# A nanobody against the LigA domain of an Emcibacter dioxygenase

The target was the extradiol ring-cleavage dioxygenase LigAB LigA subunit domain-containing protein from Emcibacter.

Target sequence: MSVNALEAALWQLYLHPGDADSFRSDAASYAADYRVTDKERELLVSVDVMGLIDHGVNSLLVLMAFQTIYGPERLHDYFDIVNAPAA

Starting nanobody, numbered sequentially: QVQLQESGGGLVQAGGSLRLSCAASGHTSSINRTGWFRQAPGKEREFVGAILMINNYISYADSVKDRFTISRDNAKNTVYLEMNNLKPEDTAVYYCAASSSIRSGYRTAEEYDYWGQGTQVTVSS

A model of the two together, with the target as the first chain:
């Protein structure tokens, strides 16, 4: 149930530029509208790519949300994160 | 290249307040997060708080979150750490740090590329 709410929050960022703008303006307030756990809220507001994927969020959705928030010019950072050697 | 300069440190009595500044220069538009760390004598560098520039999310270490406030002034390329109700255990050298790379985390020193030289904060009882 919380994973579904977390994915809904990410999906809205992709679908609605106004929601993405709200998230960029005040991520904590944006996240407060969703019924997610404290851990899920932190993953969302920090846009923690590997944390979201490891939590079970659809990886394509994580990519789409990342690109929406940071823009396509930062997409190489996304792939650097997901392709990094395990620590 | 980014350069960071802390200021505002000093000696203060317990219960007092200080405001630290972290002024950034150089390629400041590339900064995507700014963090505050501190190091007391004989201890490891400790996370204090950070601001994520993309969405203004601010996070604090549990030990300080009711007493410290992070803010920013984009016109001056400056991030502030307002410290209230200071305690002797807050005595440390305070460092600001910045990263231009997007990283999964922000709570460890390894996540940051640029560091200031530090400013001493001393809290007397």
């Amino acid at each position: 149930m919380s994973v579904n709410a977390l994915e809904a929050a990410l999906w809205q960022l992709y679908l609605h530029p106004g929601d993405a703008d709200s998230f960029r303006s005040d991520a904590a307030s944006y996240a407060a509208d969703y019924r997610v756990t404290d851990k899920e809220r932190e993953l969302l507001v920090s846009v923690d790519v590997m944390g979201l994927i490891d939590h079970g969020v659809n990886s394509l959705l994580v990519l789409m949300a990342f690109q929406t928030i940071y823009g396509p010019e930062r997409l190489h950072d996304y792939f650097d994160i997901v392709n990094a050697p395990a620590a | 290249q980014v350069q960071l300069q802390e200021s505002g440190g000093g000696l203060v009595q317990a219960g007092g307040s200080l405001r630290l500044s972290c002024a950034a220069s150089g390629h400041t538009s590339s900064i995507n997060r700014t963090g505050w760390f501190r190091q007391a004598p004989g201890k490891e560098r400790e996370f204090v708080g950070a601001i994520l520039m993309i969405n203004n999310y601010i996070s604090y270490a549990d030990s300080v979150k009711d007493r410290f406030t992070i803010s920013r002034d984009n016109a001056k390329n400056t991030v502030y750490l307002e410290m209230n109700n200071l305690k002797p255990e807050d005595t440390a050298v305070y460092y600001c740090a910045a990263s231009s790379s997007i990283r999964s985390g922000y709570r460890t020193a390894e996540e940051y590329d640029y560091w200031g030289q530090g400013t001493q904060v001393t809290v007397s009882s």

Every structure here, and every gain, loss or tie in binding, was computed rather than measured.

## Tyr57Ile and Ser101Asp

In the binder's CDR2, Tyr57 hydrogen-bonded to target Glu42 and packed against it and Val45; in CDR3, Ser101 grazed target Arg74. According to the model, these mutations greatly decreased binding compared with the starting design, our first reference. No reliable pose emerged. Isoleucine cannot donate to a carboxylate as tyrosine does, although Asp101 may share the blame.

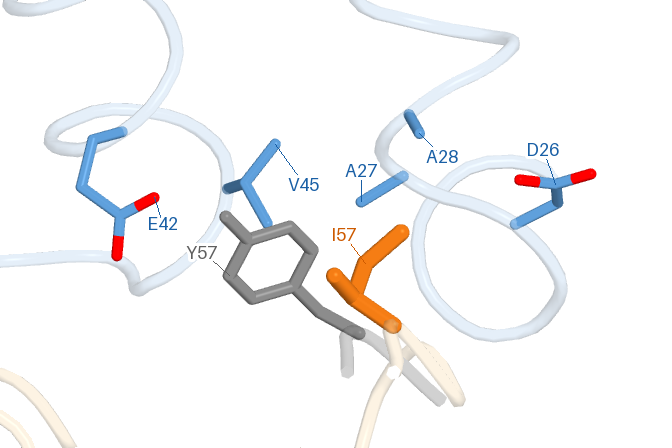
Tyr57Ile near target Ala27, Glu42 and Val45, with the old side chain gray, the new one orange and target residues blue. Only one of the repeated predictions is pictured each time, with dashes for its possible hydrogen bonds; only those that persist from model to model count as bonds in the text.

## Arg33Tyr, Asn55Leu and Tyr106Gln

Binder Asn55 lay against target Phe23, Arg24 and Ala27, hydrogen-bonding to the backbones of Ala27 and Val45. Binder Tyr106 bonded to target Glu42 and packed on it and Ser46, while Arg33 brushed target Tyr70. Relative to the reference, predicted binding deteriorated sharply. The variant could not be placed confidently, perhaps because it gave up both an amide and an aromatic ring at the interface.

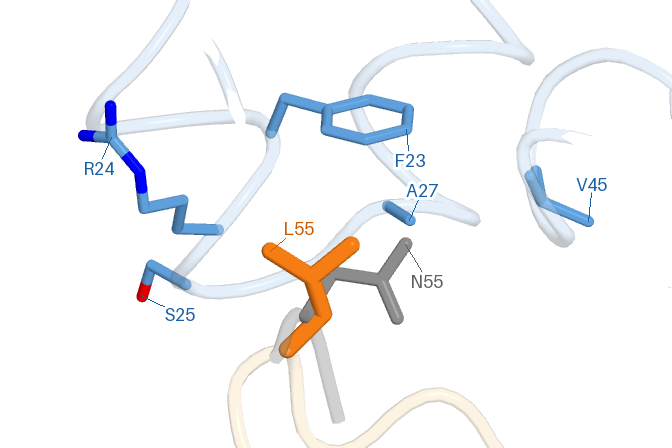
Asn55Leu, laid onto the earlier design's pose, near target Phe23, Arg24, Ala27 and Val45.

## Asn56Tyr, Tyr57Leu and Ser104Met

Alongside Tyr57, binder Asn56 hydrogen-bonded to the backbone of target Ser25; Ser104 skimmed target Asp48, Met50 and Ile81. Think of this set as a large predicted downgrade. There was no convincing pose. Leucine could not preserve the bond to target Glu42, and the bulkier neighbors may have crowded the interface.

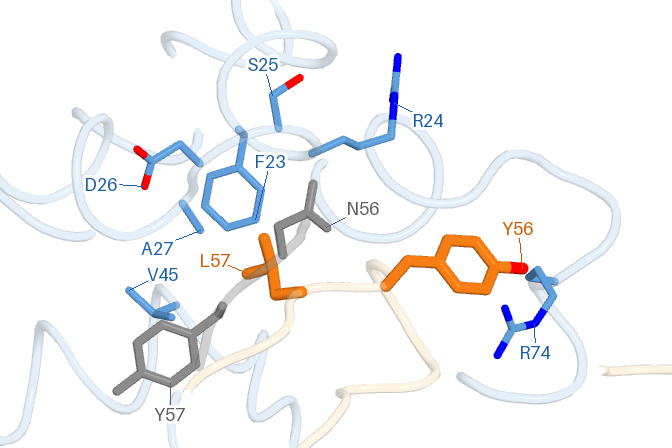
Tyr57Leu and Asn56Tyr near target Ser25, Ala27 and Val45.

## Asn55Thr, Ser101Pro and Tyr106Leu

This variant replaced the binder's backbone-gripping Asn55, its lightly engaged Ser101 and Tyr106, a partner of target Glu42. My read of the prediction was a probable loss in affinity. Thr55 kept only target Phe23, Leu106 just reached Ser46, and Pro101 stayed marginal. New hydrogen bonds from binder Ser59, Ile102 and Ser104 apparently did not compensate.

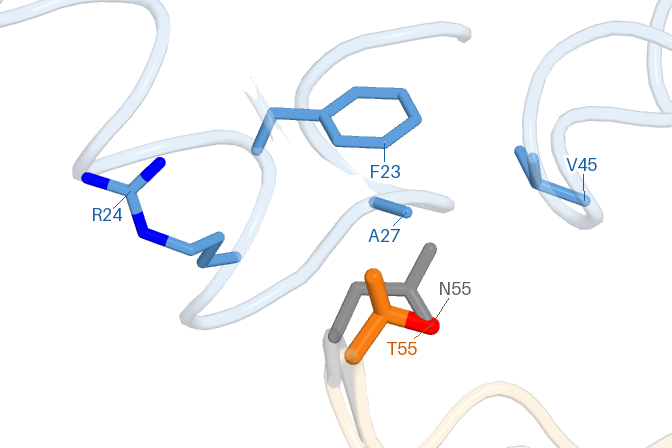
Asn55Thr near target Phe23, Arg24, Ala27 and Val45.

## Ile102Val

Binder Ile102 packed against the target's helical residues Phe66, Tyr70, Arg74 and Asp77. With valine, predicted binding held about level, and the reference stayed. Val102 retained all but Arg74, while binder Ser104 gained packing and a hydrogen bond with target Asp48. The extra carbon of isoleucine seemed dispensable.

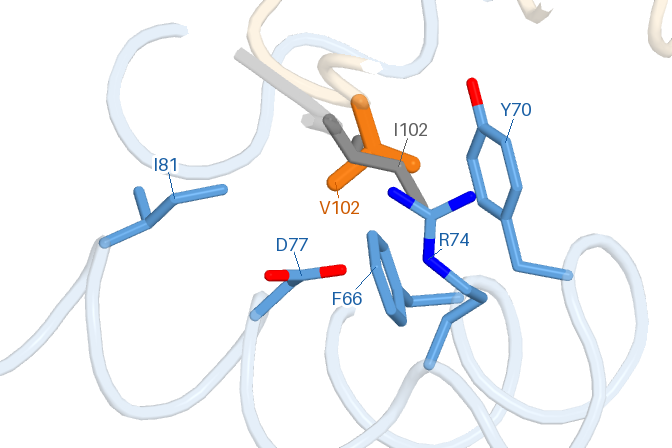
Ile102Val near target Phe66, Tyr70, Arg74 and Asp77.

## Leu52Phe and Ile102Val

The same trim at the target's Phe66 and Tyr70 patch came with a mutation of binder Leu52, which rested on target Ser46. According to the model, the pair increased binding, and it became the reference. Phe52 still lay on Ser46, and binder Ser104 settled against target Ser46 and Asp48. Since Ile102Val alone was neutral, the phenylalanine probably made the difference, perhaps by covering that surface more fully.

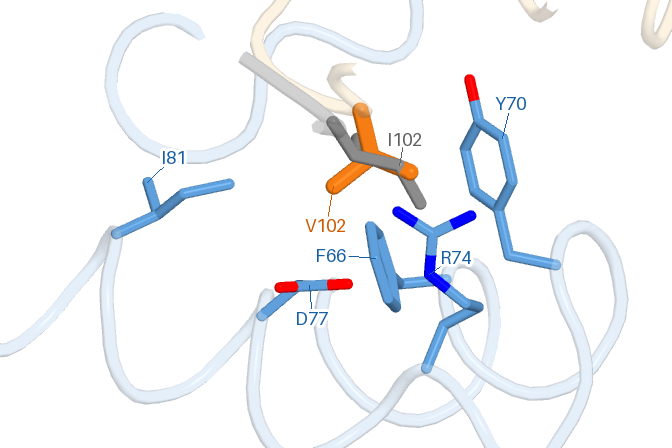
Ile102Val in the double mutant, near target Phe66, Tyr70 and Asp77.

## Tyr57Phe and Ser104Phe

Binder Tyr57 still bonded to target Glu42, and Ser104 now sat against target Ser46 and Asp48. Against the new reference, computed binding deteriorated severely. No trustworthy pose remained. Phe57 kept the ring but lacked the hydroxyl, which could matter, though a phenyl ring at 104 might equally have been too large.

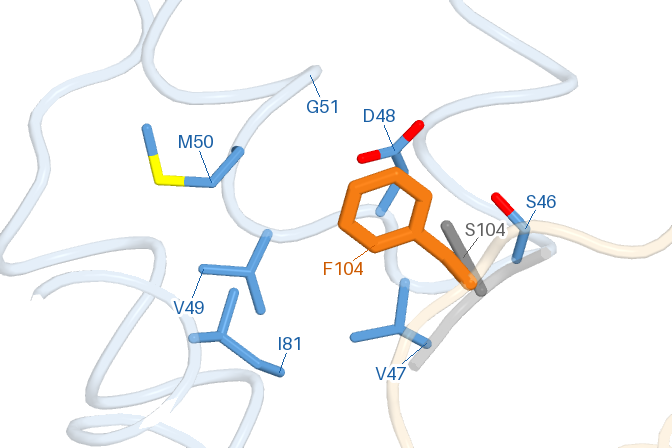
Ser104Phe near target Ser46, Asp48, Met50 and Ile81.

## Asn32Met and Asn55Ser

In CDR1, binder Asn32 lightly touched target Tyr70 and Arg74, while Asn55 held the target backbone at Ala27 and Val45. These mutations amounted to a predicted downgrade. Met32 packed on Tyr70 and Arg74. Ser55 kept Phe23 and the main-chain bond to Ala27 but lost the rest, including the Val45 bond, probably because serine was too short.

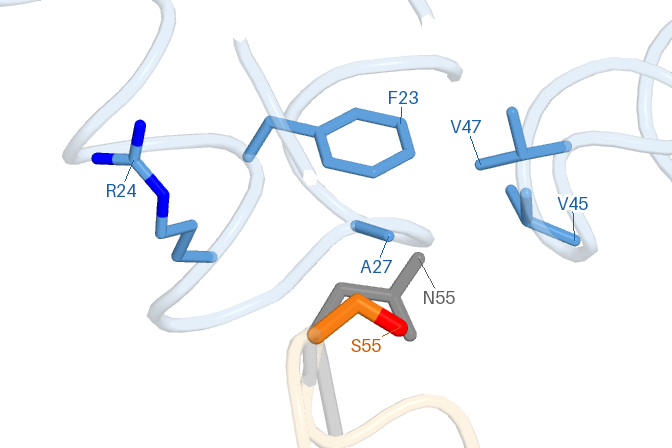
Asn55Ser near target Phe23, Arg24, Ala27 and Val45.

## Phe52Leu, Ile54Ser and Arg103Ile

Binder Phe52 packed on target Ser46, Ile54 on target Ile69 and Tyr70, and Arg103 on target Ile81. I read the prediction as a probable large loss in affinity. The model found no dependable pose. Serine would cover the greasy Ile69 and Tyr70 surface poorly, but its effect could not be separated from the others.

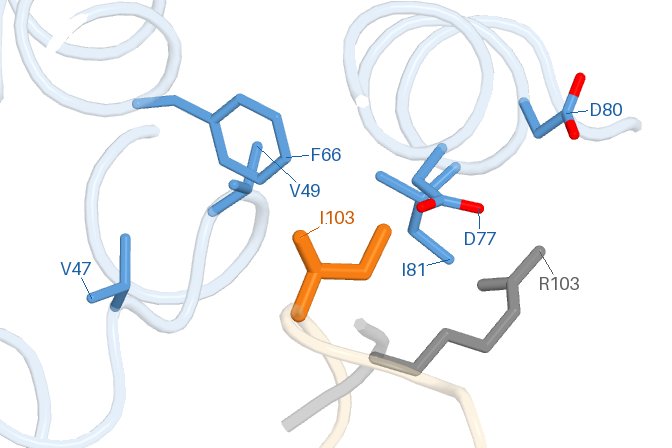
Arg103Ile near target Asp77, Asp80 and Ile81.

## Phe52Tyr, Arg103Ser and Tyr106Arg

Here the binder's contacts with target Ser46 and Ile81 were altered together with the Tyr106 bond to target Glu42. Predicted binding worsened greatly, leaving no credible pose. Arginine can pair with glutamate in principle, but that possibility did not rescue this combination.

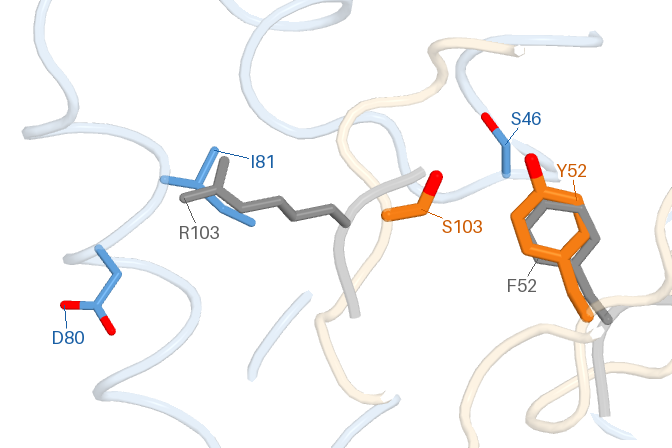
Arg103Ser and Phe52Tyr with target Ser46, Asp80 and Ile81.

## Ile54Val, Ser100Leu and Ser101Lys

Binder Ile54 lay on target Ile69 and Tyr70, Ser100 by now only grazed target Arg74, and Ser101 had no steady partner. According to the model, this trio increased binding, and it was carried forward.

Val54 kept the same partners, and Lys101 packed on target Asp77 and formed a salt bridge with Asp80. The backbones of binder Leu100 and Ser30 bonded to target Arg74, and that of Val102 to Asp77, while binder Arg103 and Ser104 lost their packing. Better seating of CDR3 along an acidic stretch may explain the gain, but no mutation was isolated.

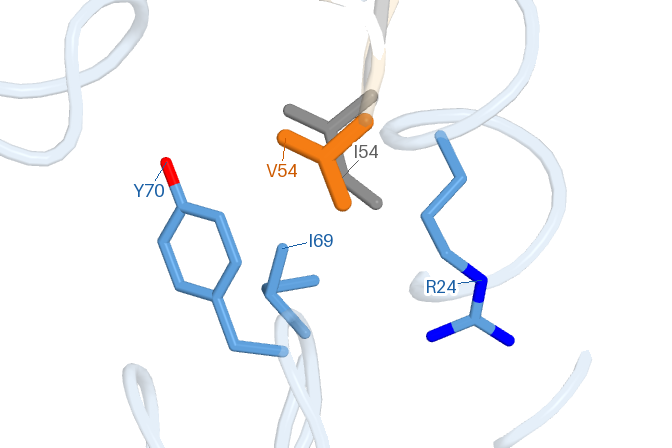
Ile54Val near target Arg24, Ile69 and Tyr70.

## Asn32Asp

Binder Asn32 still made only glancing contact with target Tyr70 and Arg74. Relative to the reference, predicted binding improved, and aspartate was kept. Asp32 packed on Tyr70 and hydrogen-bonded to it, plausibly because a carboxylate is a stronger acceptor for a phenolic hydroxyl than an amide is. Elsewhere, binder Ser104 bonded to target Asp48 and the Met50 backbone, and Tyr106 packed on target Glu42.

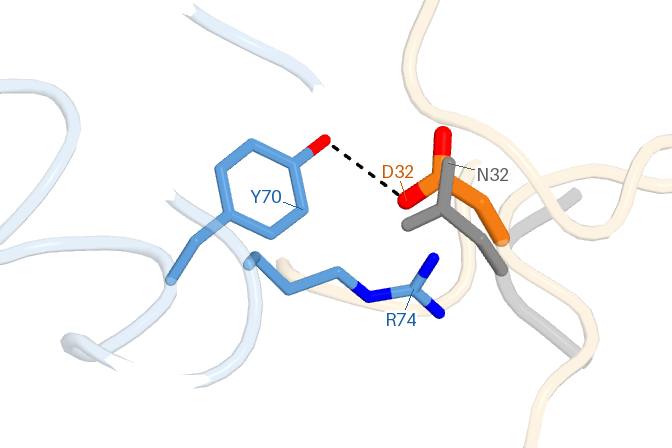
Asn32Asp beside target Tyr70 and Arg74.

## Phe52Leu and Lys101Pro

Binder Phe52 rested on target Ser46, while Lys101, without its salt bridge in this reference, just brushed target Arg74 and Asp77. Think of the pair as a predicted step down. Both replacements kept those partners, but the Ser104 bonds and the Tyr106 packing on target Glu42 disappeared. A smaller residue at 52 or a proline-constrained CDR3 could have shifted the fit.

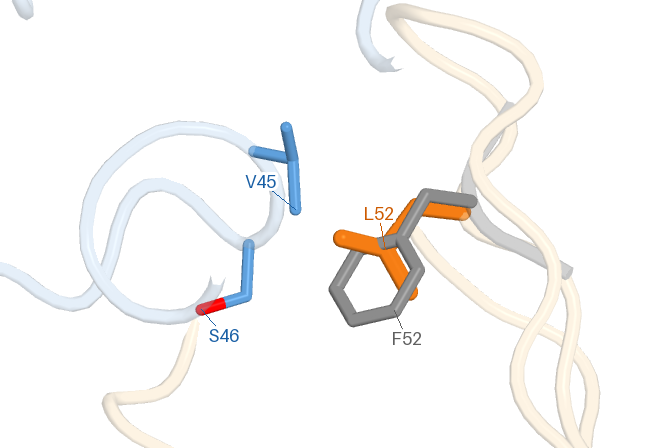
Phe52Leu beside target Val45 and Ser46.

## Asp32Asn, Phe52Leu and Lys101Arg

This variant changed the binder's Asp32, bonded to target Tyr70, along with Phe52 on target Ser46 and the peripheral Lys101. My reading was a probable steep drop in computed affinity. Asn32 lost the bond, Leu52 stayed on Ser46, Arg101 remained marginal, and binder Tyr57 came off Ser46. Undoing earlier favorable changes fits the direction, though the contacts hardly explain the size.

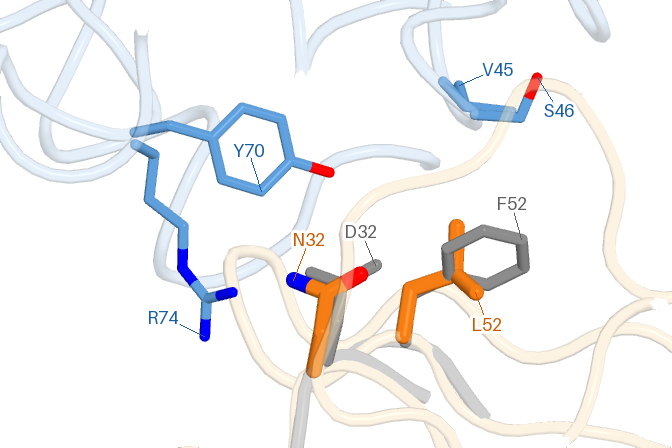
Asp32Asn and Phe52Leu near target Ser46, Tyr70 and Arg74.

## Asp32Asn, Val54Ile and Lys101Glu

Binder Asp32 held target Tyr70, Val54 packed on target Arg24, Ile69 and Tyr70, and Lys101 skirted target Arg74 and Asp77. Modelled binding worsened with these mutations. Asn32 again lost its bond, Ile54 lost Arg24, and Glu101 sat close to the like charge of Asp77, probably unfavorably. The Ser104 bonds and Tyr106 packing on target Glu42 also went.

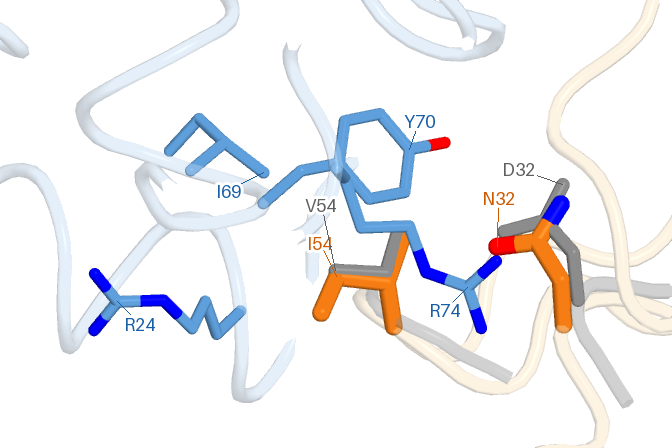
Val54Ile and Asp32Asn near target Arg24, Ile69 and Tyr70.

## Asp32Glu and Asn55Thr

Binder Asp32 bonded to target Tyr70, and Asn55 to the target backbone at Ala27 and Val45. According to the model, the pair decreased binding. Glu32 preserved its bond and added packing on target Arg74, and binder Lys101 regained the Asp80 salt bridge. Thr55, however, only packed on target Phe23 and Tyr70, and binder Val54, Asn56 and Tyr57 all shed contacts. That disturbance of CDR2 made threonine the likelier cause.

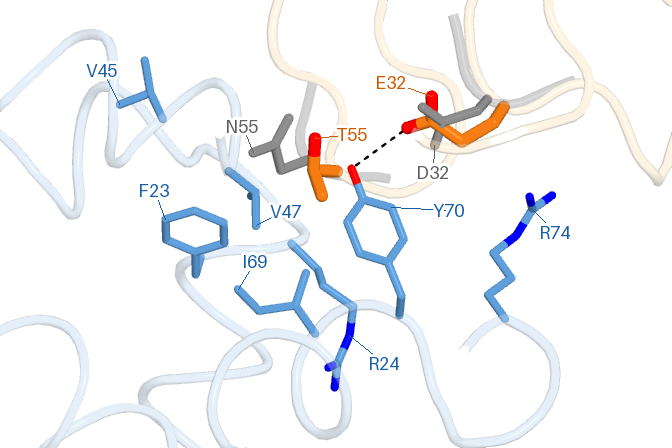
Asn55Thr and Asp32Glu near target Phe23, Val45, Tyr70 and Arg74.

## Ser30Pro, Arg33Met and Tyr57Arg

Binder Ser30 made a backbone bond to target Arg74, Arg33 brushed target Tyr70, and Tyr57 bonded to target Glu42 while packing on it, Val45 and Ser46. Compared with the reference, predicted binding deteriorated drastically, with no reliable pose. Arginine may have been a poor substitute for the flat ring, and proline could have distorted CDR1.

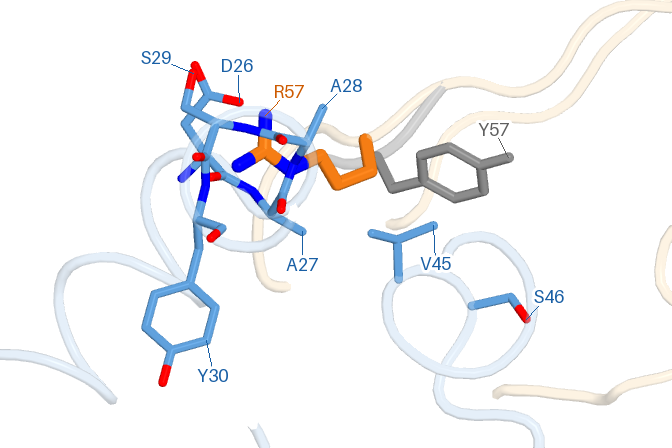
Tyr57Arg, laid onto the earlier design's pose, near target Ala27, Val45 and Ser46.

## The final design and the target's preferences

The best design carried Asn32Asp, Leu52Phe, Ile54Val, Ser100Leu, Ser101Lys and Ile102Val. It was predicted to bind far better than the start, with a confidently modelled interface.

Final sequence: QVQLQESGGGLVQAGGSLRLSCAASGHTSSIDRTGWFRQAPGKEREFVGAIFMVNNYISYADSVKDRFTISRDNAKNTVYLEMNNLKPEDTAVYYCAASLKVRSGYRTAEEYDYWGQGTQVTVSS

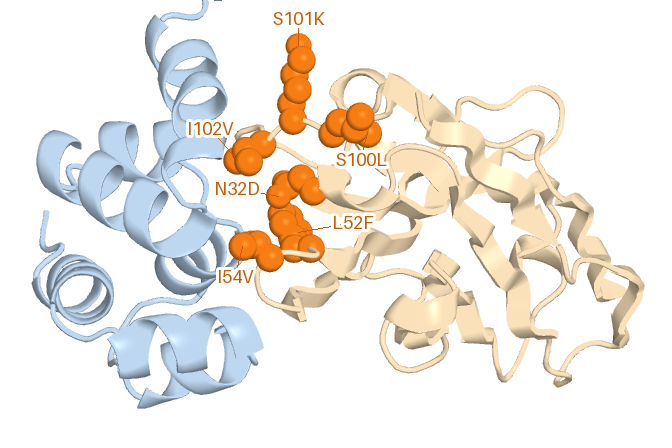
The final complex, with the target pale blue, the binder pale orange and side chains that differ from the start as orange spheres.

The predictions favored a polar core on the binder: Asn55 reaching the target backbone at Ala27 and Val45, Asn56 at Ser25, and tyrosines at 57 and 106 engaging target Glu42. Every variant replacing one of these fared worse, though always with other mutations present.

Around that core, they favored aspartate at binder position 32 for target Tyr70, the clearest single gain, and phenylalanine at 52 over target Ser46. Compact hydrophobic residues suited position 54, against target Ile69 and Tyr70, and position 102, against target Phe66 and Tyr70. A small polar Ser104 served target Asp48 and Met50, while the binder backbone at 30, 100 and 102 engaged target Arg74 and Asp77. Leu100 and Lys101 were favored only as part of a group.

More tentatively, the predictions argued against bulk at binder position 104, serine at 54, and proline or an acid at 101, beside the target's Asp77 and Asp80.